Researcher: A loop phenylalanine stands out in this site, amid aliphatic side chains and a helix bearing serine and threonines. The target is a ketosteroid isomerase-related protein from Phaeobacter piscinae.

Its sequence is: MQITTHMPAAHTALIGDLYAAVDALNAQAVAGFLTDDVTFRLGNFDAITGRKAVEDANASFFTTIRAMGHTITGIWTSGDAIFCEGEVHYTRKDQSEHKVPFATRLGLRDDKIATYNVYADISGL

The starting minibinder, 66 residues long, is: GVDFTAMTMDEIVDLFVEIRRTQPPAAAKREARRLLDEFERQLDADPEAASRFRPLFNYLRYIMLN

The predicted pose of the binder on its target:
């Protein structure tokens, strides 16, 4: 995981820790950032509600790839909303690579993620 | 036939990875579609399997048939 922006964001440490867990393919660690009633959406897939359901969905997705790495090129905050953007680099199970631009909108409540929207097109994986 | 409800997620993924590795793209897509149709039928018939595997099925369908 890389953050390549100078913009001082209130939640840069949170973003770094979250994407370190994501890039480690550690669905349980990612779930530790979430509220019990979190809503999660990846691209065009239906929204998923609940920490355990999101953990299970993330674990399922992680089994389909060999590795991923996020490069974050922008972070913006407004109150409890965090937006970040960049590029995600996937390594497929056959070791070929695939990369797409991404954006993520997080909504915080009590220092946990209550809204987790990922805008990325993974159809090419 | 394949009994997906008796497999782990890793075993299921490895099955589809092997198809993609060993077959030309058009043939791989046809075989993946056949297996995904069967996977879906098994999930529709088994609520516990669906709870375990529906997200994985959705991701594999999106990835393999695109």
């Amino acid at each position: 995981m890389q953050i390549t922006t100078h913009m001082p964001a209130a939640h840069t440490a949170l973003i770094g820790d979250l994407y370190a867990a994501v890039d480690a393919l550690n669905a349980q660690a990612v779930a530790g950032f979430l509220t019990d009633d979190v809503t999660f959406r990846l691209g065009n897939f239906d929204a998923i509600t609940g920490r355990k359901a999101v953990e299970d969905a993330n674990a399922s997705f992680f089994t389909t790839i060999r590795a991923m790495g996020h490069t974050i090129t922008g972070i913006w905050t407004s109150g409890d909303a965090i937006f970040c953007e960049g590029e995600v680099h996937y390594t497929r199970k056959d070791q070929s690579e695939h990369k797409v631009p991404f954006a993520t909108r997080l909504g915080l409540r009590d220092d946990k993620i209550a809204t987790y929207n990922v805008y990325a097109d993974i159809s090419g994986l | 036939g394949v009994d997906f409800t008796a497999m782990t997620m890793d075993e299921i993924v490895d099955l589809f990875v092997e198809i993609r590795r060993t077959q030309p793209p058009a043939a791989a897509k046809r075989e993946a579609r056949r297996l995904l149709d069967e996977f879906e039928r098994q999930l529709d018939a088994d609520p516990e399997a669906a709870s375990r595997f529906r997200p994985l099925f959705n991701y594999l369908r999106y990835i393999m048939l695109n």

How should I read the outcomes?

Modeller: Every structure and every change in binding here is a computational prediction, with no measurement behind it. Each round edits the best design so far, called the reference, and is compared with it.

Researcher: What does Tyr62→Ala do, in the binder's third helix?

Modeller: It makes the design far less likely to bind, by the model. Tyr62 lies against the target's loop residues Phe45, Ile122 and Ser123, and with alanine the binder cannot be placed reliably. Presumably this design depends on the surface that the ring covers. The starting sequence remains the reference.

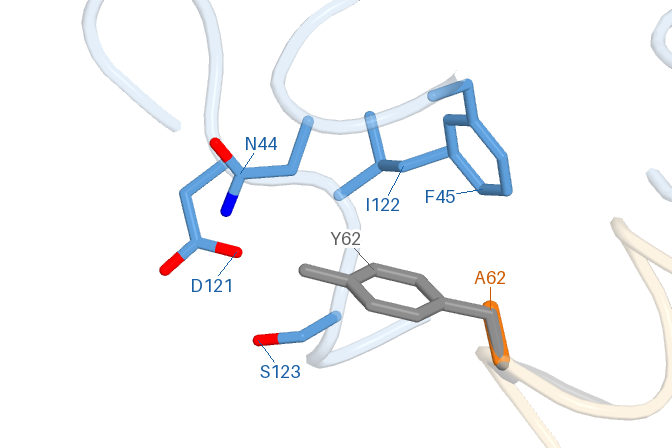
Tyr62→Ala laid onto the earlier pose, with the old side chain gray, the new one orange, and target residues including Phe45, Ile122 and Ser123 blue. These views use one predicted model apiece and draw its polar contacts as dashes; the text goes by what most predictions agree on, which may be fewer bonds.

Researcher: And Leu56→Asn, on the same helix?

Modeller: That is expected to reduce affinity sharply. The leucine rests on the target's Ser60, while the variant has no dependable docking position. Asparagine is similar in size but polar, so its amide may be costly to shield from water. Leu56 stays.

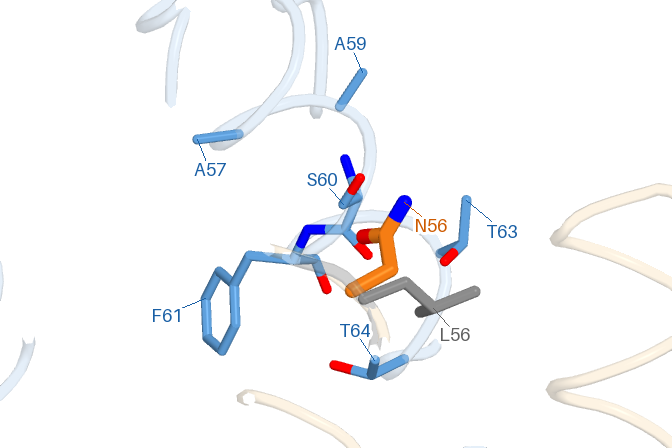
Leu56→Asn laid onto the earlier pose, with target Ser60, Thr63 and Thr64.

Researcher: What about Asp10→Glu, in the first helix?

Modeller: The model makes this variant more likely to bind, and it becomes the reference. Asp10 only grazes the target's Thr63, and glutamate, with the same charge and one more methylene, holds no lasting contact with the target. The contacts don't explain the gain.

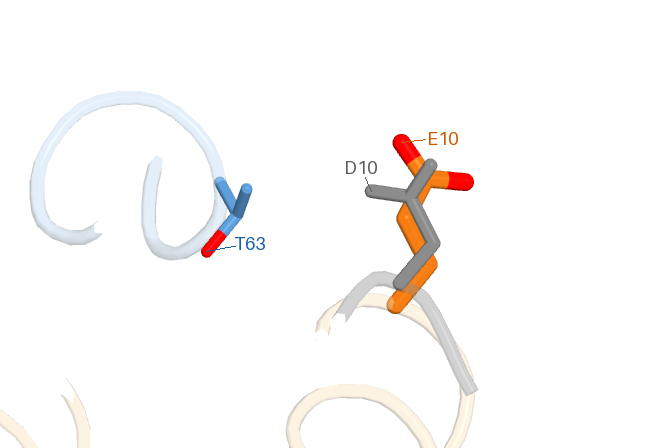
Asp10→Glu, shown with target Thr63.

Researcher: With Glu10 in place, how does Tyr62→Ala fare?

Modeller: A large reduction in affinity is expected. Removing the ring again takes away its contacts with target Phe45, Ile122 and Ser123, and leaves the binder's placement uncertain. Glu10 apparently cannot compensate, so the reference keeps its tyrosine.

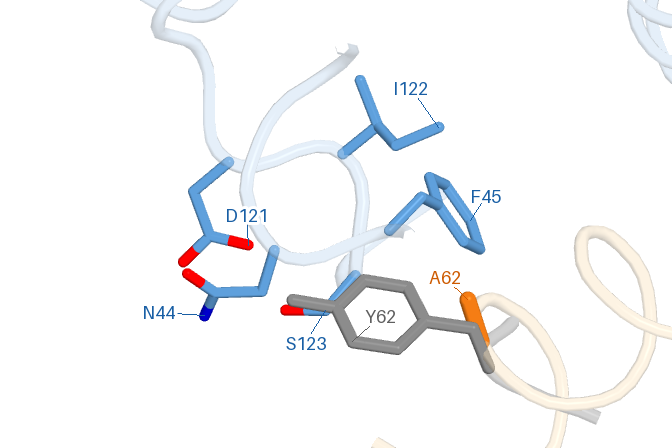
Tyr62→Ala, shown with target Phe45, Ile122 and Ser123.

Researcher: What comes of Leu60→Ile, in the third helix?

Modeller: Predicted affinity is essentially unchanged, and Leu60 is retained. Either side chain just brushes the target's Thr64. Moving the branch point preserves size and hydrophobicity, which seems to be enough at this position.

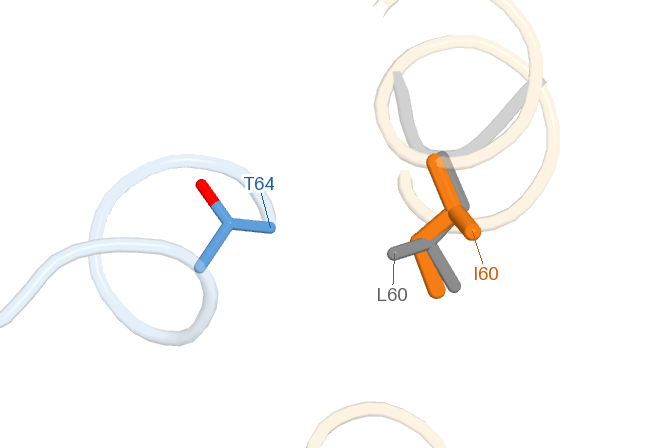
Leu60→Ile beside target Thr64.

Researcher: And Leu60→Glu?

Modeller: By the model, binding becomes much less likely, so the edit is dropped. The light touch on target Thr64 gives way to a complex with no settled arrangement. Since isoleucine is tolerated, the trouble may be a charge in nonpolar surroundings, perhaps within the binder's own fold. So faint a contact hardly explains it alone.

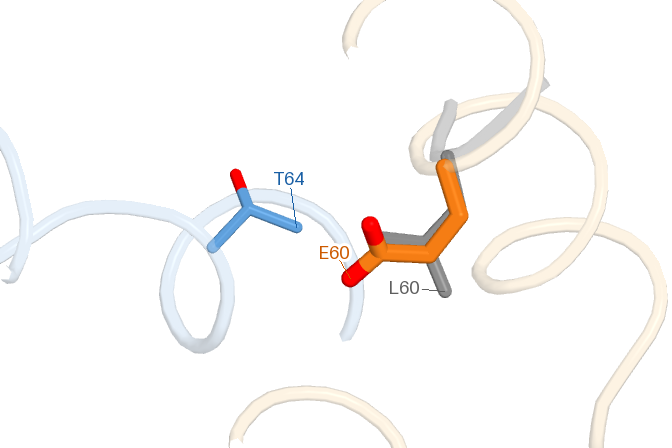
Leu60→Glu laid onto the earlier pose, beside target Thr64.

Researcher: How does the first helix take Met9→Leu?

Modeller: The edit is expected to reduce affinity greatly. Met9 lies across Ser60 and Thr63 on the target's helix, and the leucine variant finds no convincing fit. Both residues are hydrophobic, but branched leucine probably cannot follow the path of methionine's longer, flexible chain. Met9 stays.

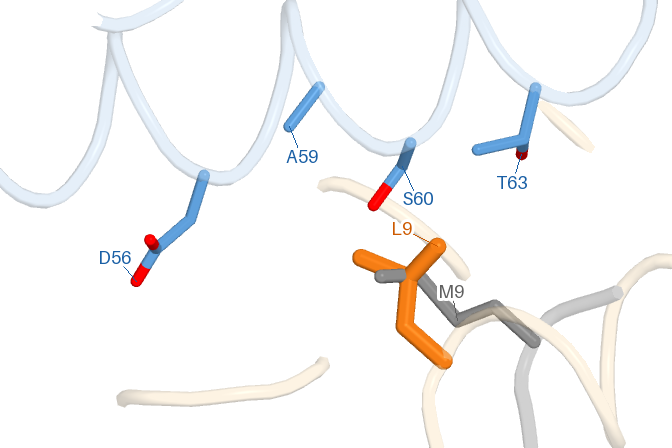
Met9→Leu with target Asp56, Ala59, Ser60 and Thr63.

Researcher: What happens with Tyr59→Leu, in the third helix?

Modeller: This design is far less likely to bind, by the model, and is set aside. Tyr59 nestles against the target's Phe45, Ser60 and Phe61, whereas leucine leaves the docking unresolved. A broad, flat ring plausibly suits those phenylalanines better than a shorter aliphatic group.

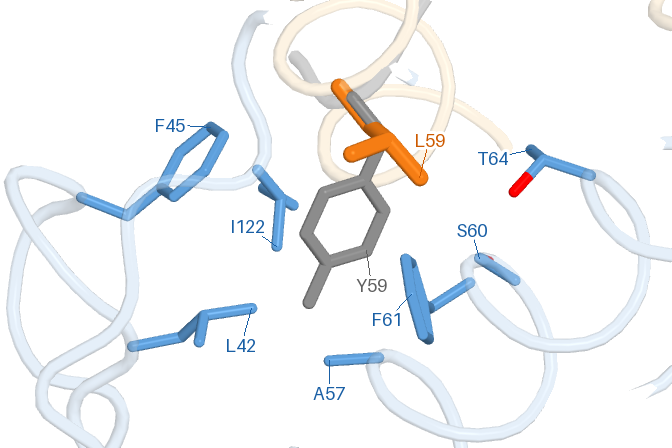
Tyr59→Leu among target residues including Phe45, Ser60 and Phe61.

Researcher: And Tyr59→Phe?

Modeller: It too is expected to reduce affinity steeply. The ring that meets target Phe45, Ser60 and Phe61 survives, yet no trustworthy placement emerges. Both replacements lack the hydroxyl, which suggests that it matters, although the contacts show no hydrogen bond to explain why. Tyr59 is kept.

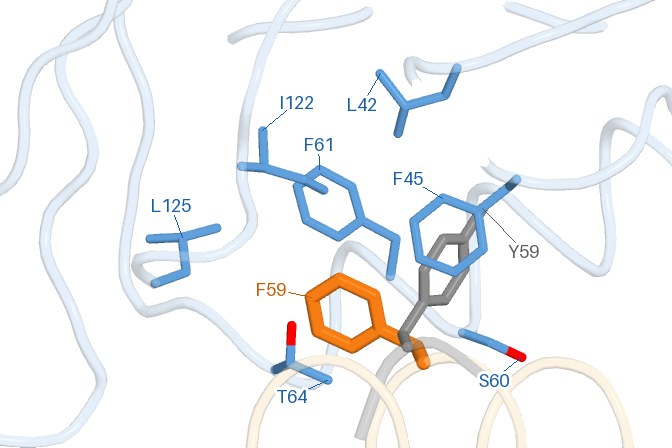
Tyr59→Phe among target residues including Leu42, Phe45, Ser60 and Phe61.

Researcher: What does Pro55→Tyr do, a turn earlier on that helix?

Modeller: It is expected to enhance affinity greatly. Proline contacts only the target's Ala57, while tyrosine keeps that contact and extends to Asp56 and the loop residue Ile48. The larger side chain probably buries more surface, and replacing proline may also help the helix. The reference now carries Asp10→Glu/Pro55→Tyr.

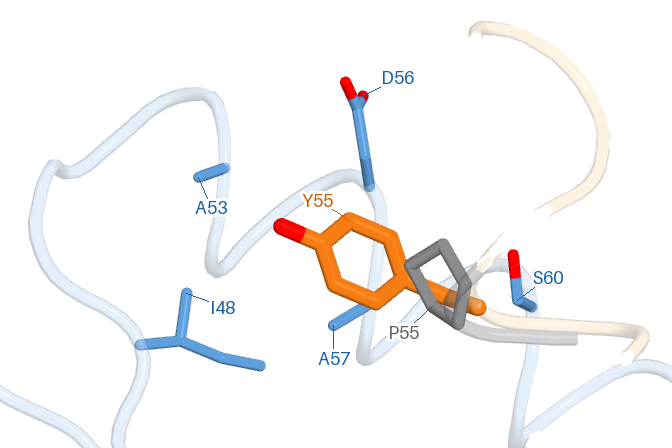
Pro55→Tyr with target residues including Ile48, Asp56 and Ala57.

Researcher: From there, what about Tyr55→Ala?

Modeller: Binding is much less likely, by the model, so Tyr55 stays. Alanine falls back to target Ala57 alone, and a new salt bridge between binder Glu10 and target Lys93 does not make up the difference. Since alanine also suits a helix, the previous gain seems to come from tyrosine's reach more than from removing proline.

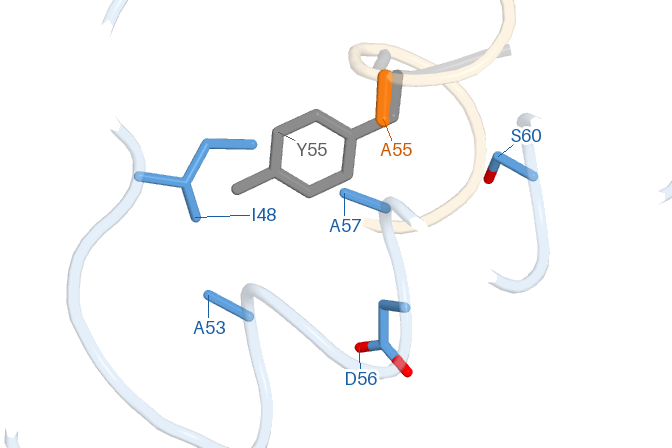
Tyr55→Ala with target residues including Ile48, Asp56 and Ala57.

Researcher: How does Ile63→Gln fare, near the end of the third helix?

Modeller: Reduced affinity is expected, and the edit is not kept. Ile63 sits against the target's Thr64 and Leu125. Glutamine forms a hydrogen bond to Thr64 but gives up Leu125. That bond competes with water, so it may be worth less than the nonpolar contact it replaces.

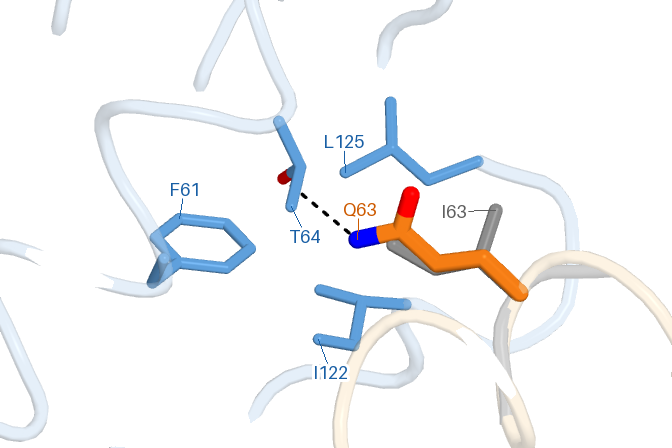
Ile63→Gln with target Phe61, Thr64, Ile122 and Leu125.

Researcher: And Ile63→Lys?

Modeller: The model finds that variant far less likely to bind. Lysine only skims target Thr64 and Leu125, and the disturbance spreads. Binder Arg20 loses its hydrogen bond to the Leu125 backbone and its proximity to target Arg92, while binder Asn66 no longer rests against target Ser123. A charge at this largely nonpolar spot appears to loosen the neighbouring interface. Ile63 remains.

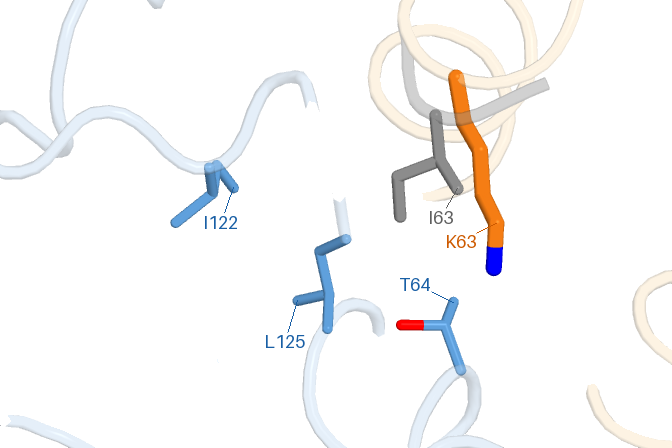
Ile63→Lys with target Thr64, Ile122 and Leu125.

Researcher: What is the outcome of Leu56→His?

Modeller: It is expected to reduce affinity substantially, leaving the reference as it is. Leu56 now makes only glancing contact with target Ser60, Thr63 and Thor64, yet with histidine the binder has no well-defined position. Together with the asparagine round, this suggests that the spot accommodates polar side chains poorly.

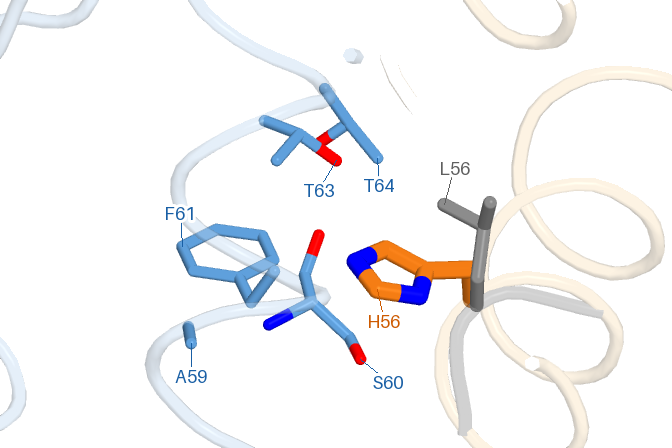
Leu56→His laid onto the earlier pose, with target Ser60, Thr63 and Thr64.

Researcher: What does Tyr62→Ala do in the present reference?

Modeller: Here the design is more likely to bind, by the model, and the edit is carried forward. Alanine still touches target Phe45 but lets go of Ile122 and Ser123, and binder Ile63 picks up the contact with Ile122. The only sequence difference from the previous attempt is Tyr55. Perhaps its extra grip makes the ring at 62 dispensable, allowing Ile63 to settle closer to the target's loop.

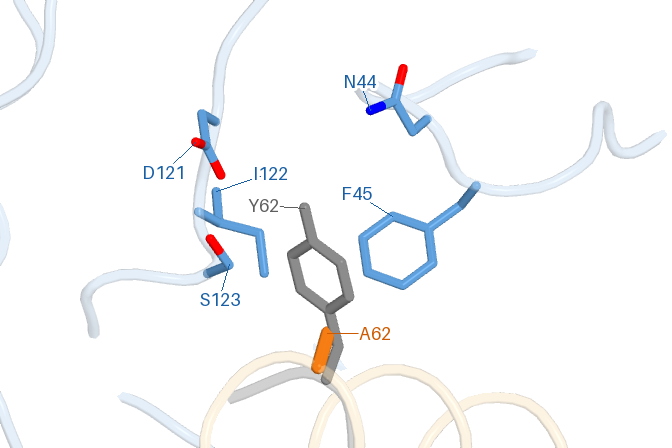
Tyr62→Ala, shown with target Phe45, Ile122 and Ser123.

Researcher: What about Arg20→Leu, in the first helix?

Modeller: Expected affinity drops sharply, so Arg20 stays. The arginine sits near the target's like-charged Arg92, but it also forms a hydrogen bond to the backbone of target Leu125. Leucine makes no persistent contact at all. The lost reach and hydrogen bond seem to outweigh any relief from repulsion.

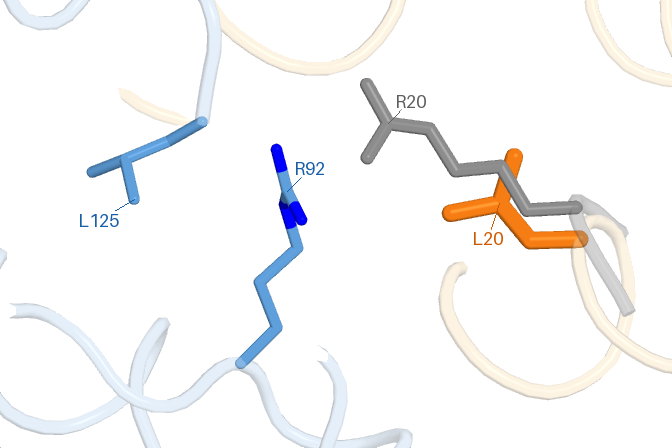
Arg20→Leu with target Arg92 and Leu125.

Researcher: And Val13→Ser, on the same helix?

Modeller: That makes binding less likely, by the model, and valine is retained. Val13 fits against the target's Thr63, Thr64 and Lys93. Serine engages only Thr63, with hydrogen bonds to its side chain and backbone. Elsewhere, binder Asp14 gains a salt bridge to target Lys93 and binder Leu60 settles onto target Thr64, but valine's broader nonpolar contact appears to be worth more.

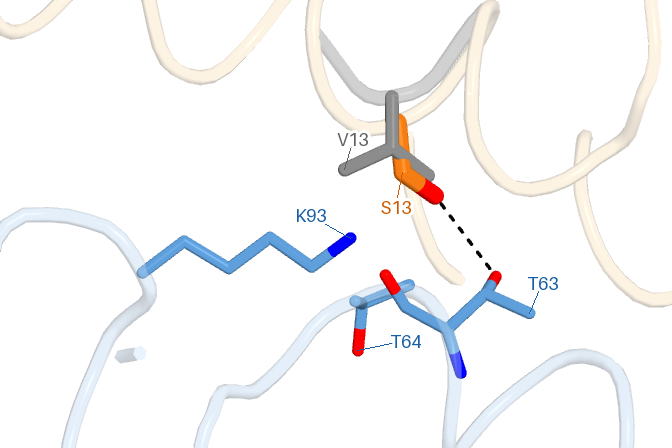
Val13→Ser with target Thr63, Thr64 and Lys93.

Researcher: Which design comes out best overall?

Modeller: The one carrying Asp10→Glu/Pro55→Tyr/Tyr62→Ala. By the model, it is far more likely to bind than the starting design, and its interface is predicted with confidence.

Its sequence is: GVDFTAMTMEEIVDLFVEIRRTQPPAAAKREARRLLDEFERQLDADPEAASRFRYLFNYLRAIMLN

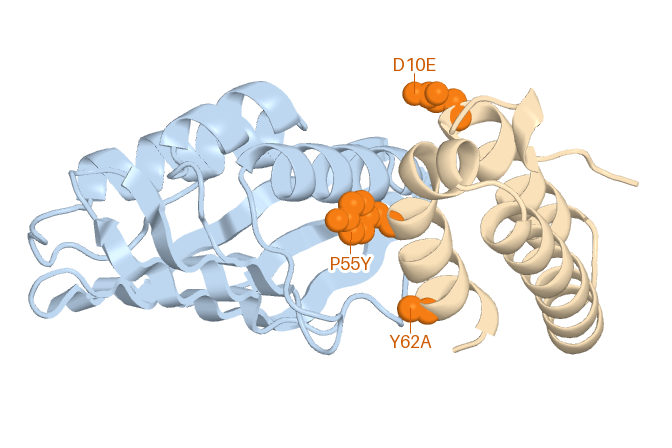
The whole final complex, with the target pale blue, the binder pale orange, and the side chains from Asp10→Glu/Pro55→Tyr/Tyr62→Ala as orange spheres.

Researcher: So what does this target want from a binder?

Modeller: The predictions favor broad, mostly nonpolar contact with the target's helix and nearby loops. On the binder's third helix, that means Tyr55 reaching target Ile48, Asp56 and Ala57, Tyr59 meeting target Phe45, Ser60 and Phe61, and Ile63 covering target Thr64, Ile122 and Leu125. Leucine is preferred at binder position 56, and either leucine or isoleucine serves at 60. Alanine is favored at 62 only with Tyr55 present.

On the first helix, they favor flexible Met9 against target Ser60 and Thr63, compact Val13 against target Thr63, Thr64 and Lys93, and Arg20 reaching the backbone of target Leu125. Glu10 is preferred to aspartate, for no evident reason.

They argue against polar or charged replacements at binder positions 13, 56, 60 and 63, even where a new hydrogen bond appears, and against shrinking Tyr55 or exchanging Arg20 for leucine. They also disfavor seemingly conservative edits at Met9 and Tyr59, where the exact side chain appears to matter.